# Nanobody variants against endoribonuclease YbeY

The target was endoribonuclease YbeY from Cyanobacteriota.

Target sequence: MTNSVNTKLNIELNVELNPEIAQLDALDSIDIQPWQYWFQVWLNLLTPKVEITSTDYEASLLLTDDRSIQALNRQYRFQDRPTDVLAFAALETDVPALAMNLEPVYLGDIVISVPTAINQALERGHSTNWELVWLAAHGFLHLLGWDHPDAESLASMLAEQDLLLEAIAIAKNH

Starting nanobody (numbered sequentially along the chain): QVQLQESGGGLVQPGGSLRLSCAASGTDFPLLVLGWYRQAPGKERELVASILDDGYAFYAESVEGRFTISRDNVKNTLYLQMNSLKPEDTAMYYCRDFVSDSWGQGTQVTVSS

Structure prediction before any mutation:
């Protein structure tokens, strides 16, 4: 793990909850205030796979339902089905020069289906909170250029995710 | 190269308190993310708490409400205030700088009735 130990990177995270999921009882147990600090830790711990050209960044996190994420998956990934997480990396656009000259630098959007995360957590035997955080870390790595086209890259990405989750002391609840 | 040294461990009765310190050297800058780990005999090392350079802290569920992590960025020193200690808190305690992946040599905490 090689980091710039002398340069702190800052991130502003916009967390948005779809109104339909904001009424869920399970969501009442989810504190979204720590997410800003989690992403702040993560940005300074992870090894980015894109060039770091600024000290100030922004990203968006949308917690939403299956219908909304399915529409996005259909429109932007051409897959008409729900998914657990989508990441839209702004640094992968064809017009990066103008975006890269502005501060804060926008990293992109992470979209998570809360109902899918609830079902996955139940099936896998851990908490919904842990599943949501795991999916967010996964999406954030994608915003910073990580990808997993083969088994070796997937193993590397999962190891990086483990580091990110460890640093914020999140309980897995088996 | 960041160097970390823990101190403040010892033998304490259940319900007692200890304060651990971790002095960092080898850098002129405050470290960005620091943490305390512990390892009980025969168990895996586990994160106890971590803290950002601005003081925002995260705690393992087993210690939340009893332990307080803090730091002094002028002295580049990390602290762990441990209250209401239990026998299961007995472990070797280590500090870590997450960014450089540097570890101290550890300080023993023993909670015995």
């Amino acid at each position: 793990m090689t980091n710039s130990v002398n340069t702190k990177l800052n991130i502003e995270l916009n967390v948005e909850l779809n109104p339909e999921i904001a009424q869920l009882d399970a969501l009442d147990s989810i504190d979204i205030q720590p997410w800003q600090y989690w992403f702040q830790v993560w940005l300074n711990l992870l090894t980015p796979k894109v060039e770091i050209t600024s000290t100030d960044y922004e990203a968006s996190l949308l917690l939403t339902d299956d219908r909304s994420i399915q529409a996005l998956n259909r429109q932007y990934r051409f897959q008409d089905r729900p998914t657990d997480v989508l990441a839209f990396a702004a640094l992968e656009t064809d017009v990066p020069a103008l975006a890269m000259n502005l501060e804060p630098v926008y990293l992109g959007d992470i979209v998570i289906s809360v109902p899918t995360a609830i079902n996955q957590a139940l099936e896998r035997g851990h908490s919904t909170n842990w599943e949501l955080v795991w999916l967010a870390a996964h999406g954030f790595l994608h915003l910073l250029g990580w990808d997993h086209p083969d088994a070796e890259s997937l193993a590397s990405m999962l190891a990086e995710q483990d580091l990110l989750l460890e640093a914020i002391a999140i309980a897995k609840n088996h | 190269q960041v160097q970390l040294q823990e101190s403040g461990g010892g033998l304490v009765q259940p319900g007692g308190s200890l304060r651990l310190s971790c002095a960092a050297s080898g850098t002129d800058f405050p470290l960005l993310v620091l943490g305390w780990y512990r390892q009980a005999p025969g168990k895996e090392r586990e994160l106890v708490a971590s803290i950002l350079d601005d003081g925002y802290a995260f705690y393992a569920e087993s210690v939340e409400g009893r332990f307080t992590i803090s730091r002094d960025n002028v002295k580049n020193t990390l602290y762990l205030q441990m209250n209401s200690l239990k026998p299961e808190d007995t472990a070797m305690y280590y500090c870590r700088d997450f960014v450089s992946d540097s570890w101290g040599q550890g300080t023993q905490v023993t909670v015995s009735s």

All structures and outcomes described here came from computed predictions, not from binding measurements.

## 1. p.Phe29Tyr/p.Pro30Val/p.Leu52Met

This variant was predicted to be strongly advantageous and became the running best. In CDR1, Phe29 had rested against target Asn6, and Tyr29 also reached Val5. In CDR2, the longer, flexible Met52 kept leucine's contact with target Val41 and added Gln40. Neither residue at position 30 engaged the target consistently. Broader packing may explain the gain, but no mutation was tested alone.

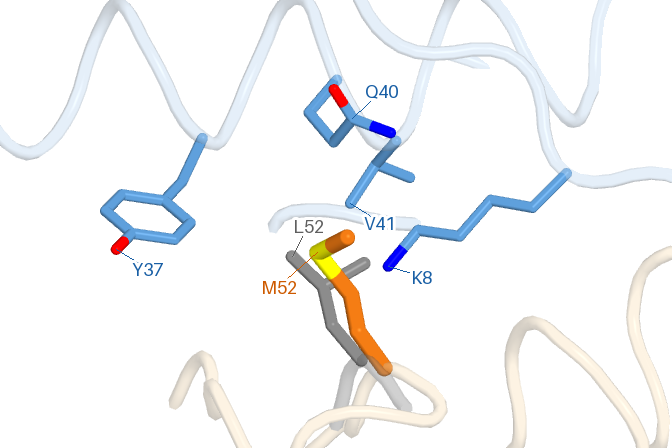
The p.Leu52Met site is shown with target Lys8, Tyr37, Gln40 and Val41, with the old side chain gray, the new one orange and target residues blue. The close-ups each come from a single predicted structure, whose polar contacts are dashed; the text goes by what most predictions agree on, which may be fewer bonds.

## 2. p.Tyr29Phe/p.Tyr59Phe/p.Val99Ile

Predicted affinity decreased sharply, and the model could not place the nanobody reliably. Tyr29 had lain against target Val5 and Asn6, while Tyr59 only grazed Ala169 and Val99 grazed Asn44 and Leu45. These contacts did not explain so large an effect from conservative changes.

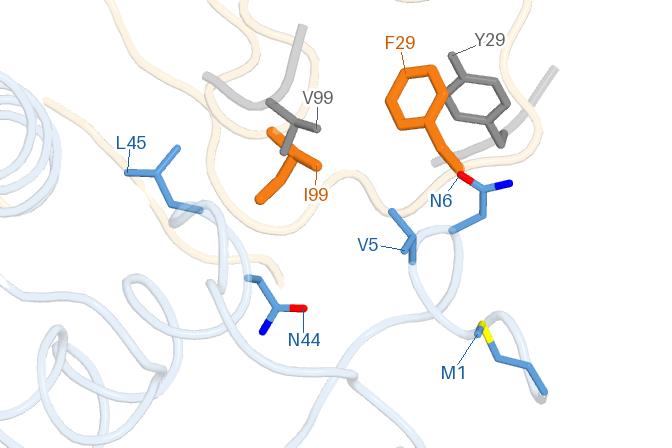
Mutations p.Val99Ile and p.Tyr29Phe are shown near target Val5, Asn6, Asn44 and Leu45.

## 3. p.Leu32Thr/p.Asp53Tyr

The pair was computed to be highly unfavorable and gave no dependable binding geometry. Leu32 in CDR1 had contacted target Lys8 and Asn44, and Asp53 in CDR2 had formed a salt bridge with Lys8. Threonine offers less nonpolar surface and tyrosine lacks the negative charge, so either could have loosened the hold on this lysine.

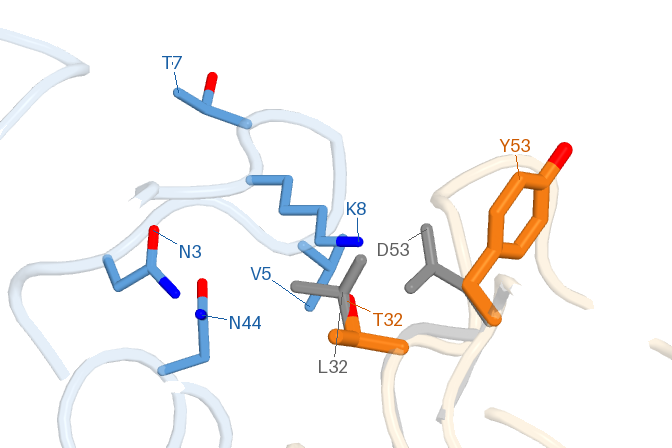
Mutations p.Leu32Thr and p.Asp53Tyr are overlaid on the earlier pose near target Lys8 and Asn44.

## 4. p.Tyr29Phe/p.Asp53Tyr/p.Ser100Tyr

By the model, this variant was much less likely to bind, and its placement was uncertain. It removed the hydroxyl of Tyr29 beside target Val5 and Asn6 and the charge that paired Asp53 with Lys8. Ser100 in CDR3 had made no persistent contact. The lost charge was a plausible cause, though not an isolated one.

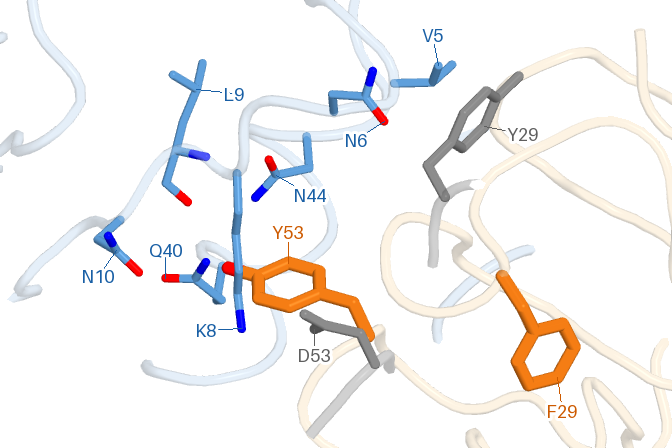
Mutations p.Asp53Tyr and p.Tyr29Phe are superimposed on the earlier pose near target Val5, Asn6 and Lys8.

## 5. p.Tyr29Glu/p.Leu32Ile/p.Phe58Ile

These mutations were predicted to be severely damaging together. Glu29 hydrogen-bonded to the backbone of target Asn6 but lost Val5, and Ile32 added Asn6 to leucine's contacts. In CDR2, Phe58 had covered target Tyr37, Trp38, Val41 and Ile168, whereas the smaller Ile58 reached only Ile168.

Binder Val33 also lost target Val41 and Leu45, and the binder's framework Tyr37 lost its hydrogen bond to target Glu166. The reduced hydrophobic packing probably outweighed the CDR1 additions.

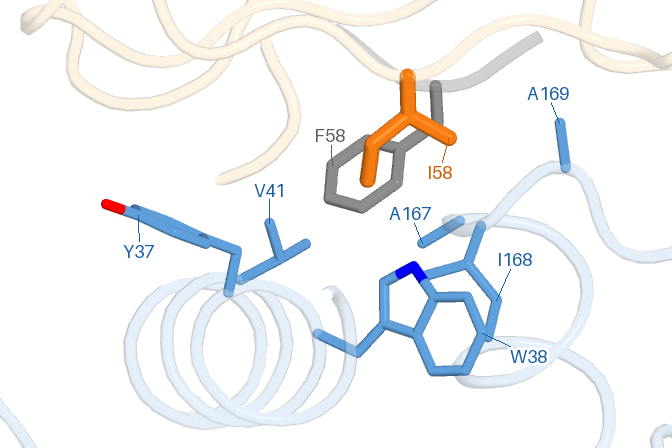
The p.Phe58Ile site is shown with target Tyr37, Trp38, Val41 and Ile168.

## 6. p.Asp54Val

This mutation alone caused a large decrease in predicted affinity and left the complex poorly defined. Asp54 in CDR2 had made only marginal contact with target Lys8. Its charge may nevertheless have attracted the lysine, or aspartate may have suited the loop's shape better than a branched, nonpolar valine.

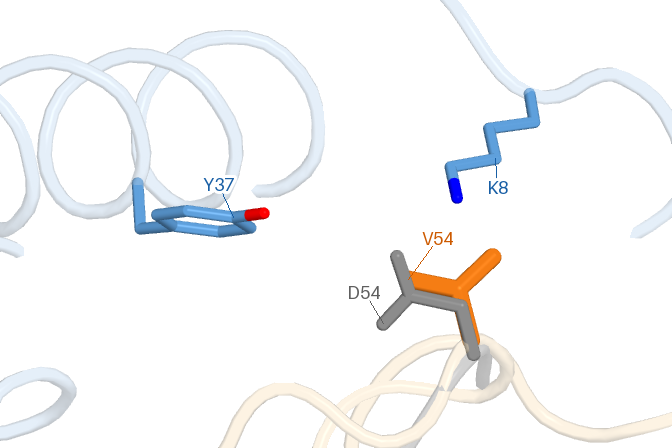
Mutation p.Asp54Val is overlaid on the earlier pose beside target Lys8 and Tyr37.

## 7. p.Tyr56Ile

Predicted affinity increased, and the variant became the running best. Ile56 in CDR2 lay against target Tyr37, as tyrosine had. Elsewhere, binder Met52 gained target Asn44 and Asp54 formed a salt bridge with Lys8, although Val33 lost Leu45. The smaller side chain may have let CDR2 settle more closely onto the target.

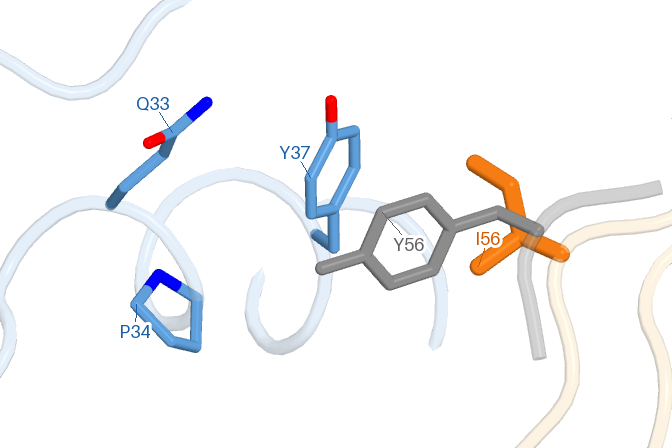
The p.Tyr56Ile site is shown with target Gln33, Pro34 and Tyr37.

## 8. p.Asp54Asn

The mutation was computed to be strongly unfavorable, with no credible docked arrangement. Asparagine is close to aspartate in size but neutral, so it could not retain the salt bridge to target Lys8. Together with the valine result, this suggested that position 54 needed charge, not just polarity.

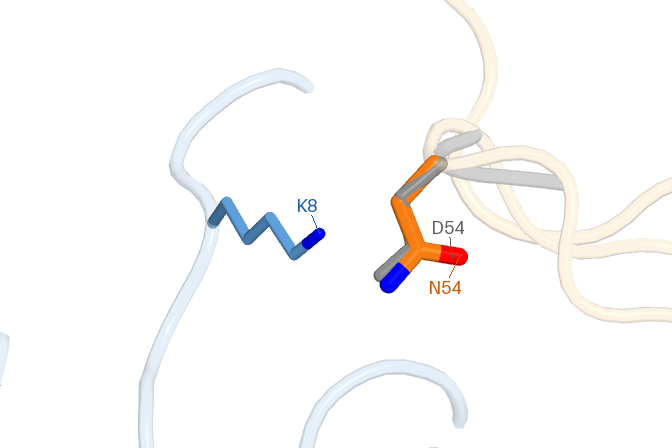
Mutation p.Asp54Asn is superimposed on the earlier pose next to target Lys8.

## 9. p.Asp53Thr

The model rated this variant far less likely to bind and found no reliable orientation for it. Asp53 had both leaned against target Lys8 and paired with its charge. Neutral threonine cannot form that salt bridge, and the neighboring Asp54 apparently did not compensate.

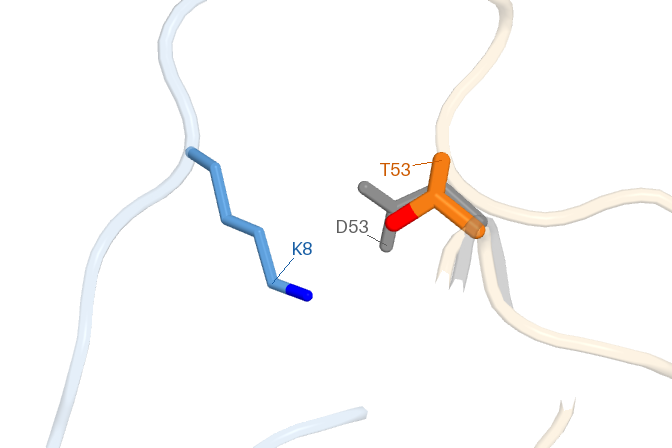
Mutation p.Asp53Thr is overlaid on the earlier pose beside target Lys8.

## 10. p.Val30Leu/p.Asp53Met/p.Phe98Tyr

The combination was predicted to be very damaging, and its binding mode was unresolved. Val30 had only brushed target Asn6. Phe98 in CDR3 had sat against target Leu45, Leu163 and Ala167, a nonpolar patch that might disfavor a hydroxyl. However, losing the Asp53 salt bridge to Lys8 could have been enough, given the preceding variant.

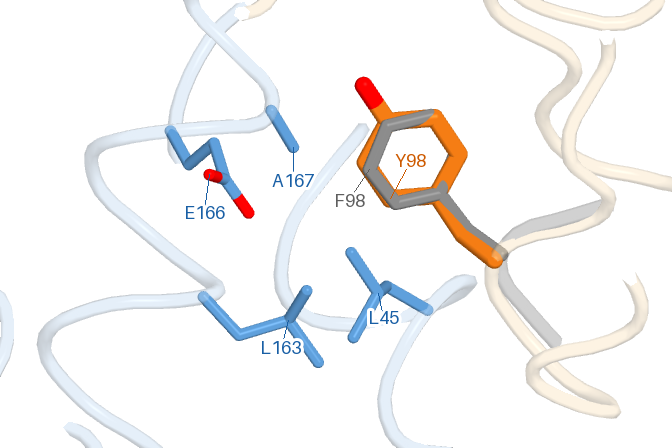
Mutation p.Phe98Tyr is superimposed on the earlier pose near target Leu45, Leu163, Glu166 and Ala167.

## 11. p.Tyr59Met/p.Phe98Met

This pair was computed to be favorable and was carried forward as the running best. Met59, like tyrosine, only skimmed target Ala169. Met98 retained Leu45 and Ala167 but gave up Leu163. A flexible side chain may fit between these helical residues more easily, but the contacts did not explain the gain or show which mutation produced it.

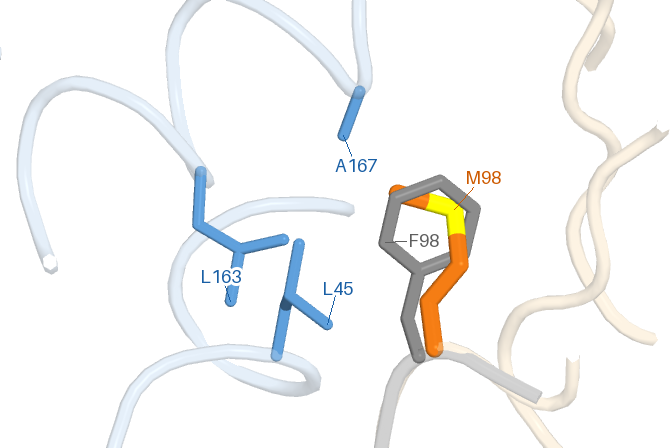
The p.Phe98Met site is shown with target Leu45, Leu163 and Ala167.

## 12. p.Tyr29Thr/p.Met98Leu

Predicted affinity decreased, though less steeply than in the earlier losses. The short Thr29 made only glancing contact with target Ser4, Val5 and Asn6, where tyrosine had sat against the latter two. Leu98 preserved methionine's contacts with Leu45 and Ala167, which made position 29 the likelier cause.

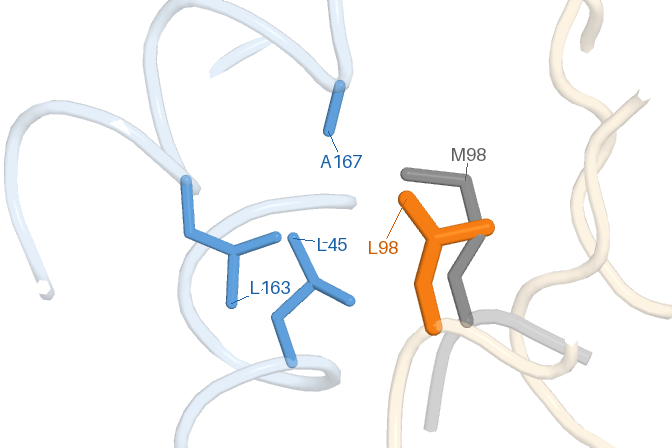
The p.Met98Leu site is shown with target Leu45, Leu163 and Ala167.

## 13. p.Asp54Asn/p.Phe58Asn/p.Met59Tyr

This variant was much less likely to bind, by the model, which could not settle on a complex. It removed the Asp54 charge facing target Lys8 and put a small polar residue where Phe58 had covered a hydrophobic patch. Position 59 had been peripheral. Because p.Asp54Asn was already strongly unfavorable alone, the cost of Asn58 remained unknown.

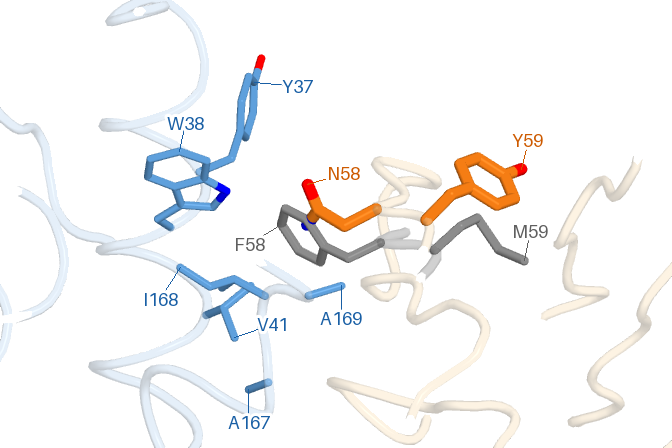
Mutations p.Phe58Asn and p.Met59Tyr are shown near target Tyr37, Trp38, Val41, Ile168 and Ala169.

## 14. p.Val33Ile/p.Ser50Leu/p.Ile56Tyr

A large fall in predicted affinity followed, with no trustworthy placement. Ser50 in CDR2 had hydrogen-bonded to the backbone of target Ala167, which the bulkier, nonpolar leucine side chain cannot do. Val33 had been in light contact with target Val41, and Tyr56 reversed the earlier favorable mutation beside target Tyr37. Any of these could have contributed.

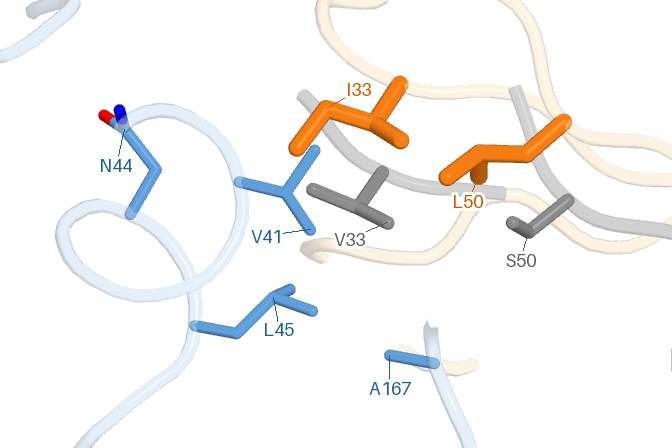
Mutations p.Val33Ile and p.Ser50Leu are shown near target Val41, Asn44, Leu45 and Ala167.

## 15. p.Phe58Lys/p.Met59Val

The pair was predicted to be highly damaging and yielded no convincing complex. Lys58 introduced a charge where the phenyl ring had met target Tyr37, Trp38, Val41 and Ile168. Since Met59 had scarcely reached Ala169, the mismatch at position 58 was the more probable cause.

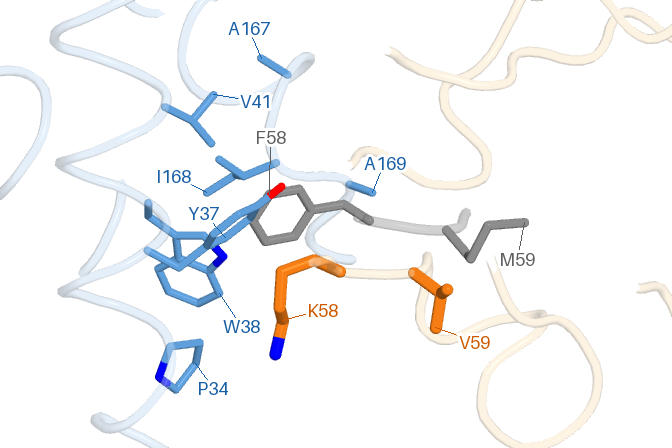
Mutations p.Phe58Lys and p.Met59Val are shown near target Tyr37, Trp38, Val41, Ile168 and Ala169.

## 16. p.Ser50Gly

This mutation was computed to be very unfavorable, leaving the nanobody's position uncertain. Glycine removed the hydroxyl suited to bonding with the backbone of target Ala167, and may also have loosened CDR2. Leucine at this position had lacked the same group, consistent with a need for that hydrogen bond.

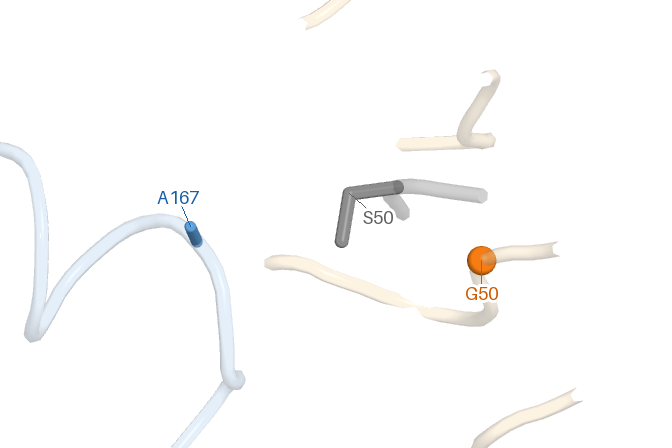
The p.Ser50Gly site is shown with target Ala167.

## Overall best design and target preferences

Variant 11 was the overall best, carrying p.Phe29Tyr/p.Pro30Val/p.Leu52Met/p.Tyr56Ile/p.Tyr59Met/p.Phe98Met. It was predicted to be much more likely to bind than the starting design, with a confidently modelled interface.

Final sequence: QVQLQESGGGLVQPGGSLRLSCAASGTDYVLLVLGWYRQAPGKERELVASIMDDGIAFMAESVEGRFTISRDNVKNTLYLQMNSLKPEDTAMYYCRDMVSDSWGQGTQVTVSS

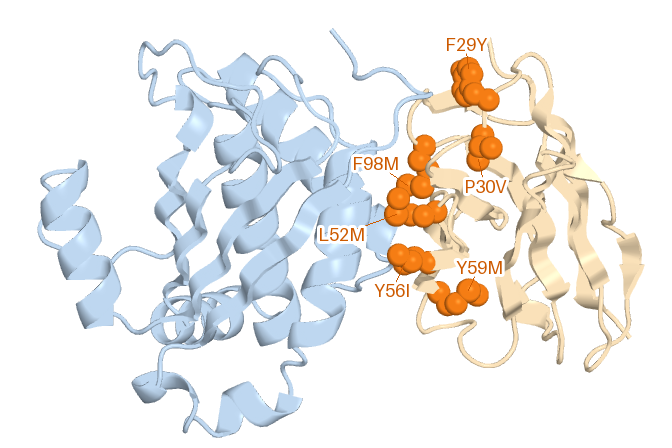
The final complex is shown with the target pale blue, the binder pale orange and side chains that differ from the start as orange spheres.

The predictions favored aspartates at binder positions 53 and 54, facing target Lys8, and serine at 50, bonded to the Ala167 backbone. Single mutations supported each preference. Binder Tyr37 and Arg96 held target Glu166 through a hydrogen bond and a salt bridge, and Leu47 lay against Glu166 and Ala169, but none was varied.

Across the target's helices, the predictions favored nonpolar side chains: isoleucine over tyrosine at binder position 56 and, on evidence from combined mutations, Phe58 on the patch around target Trp38, Met52 against Val41 and Met98 against Leu45. Binder Tyr29 and Leu32 covered the target's N-terminal loop. The changes to avoid were neutralizing either aspartate, removing the Ser50 hydroxyl and, less certainly, shrinking Tyr29 or replacing Phe58 with a smaller or charged residue.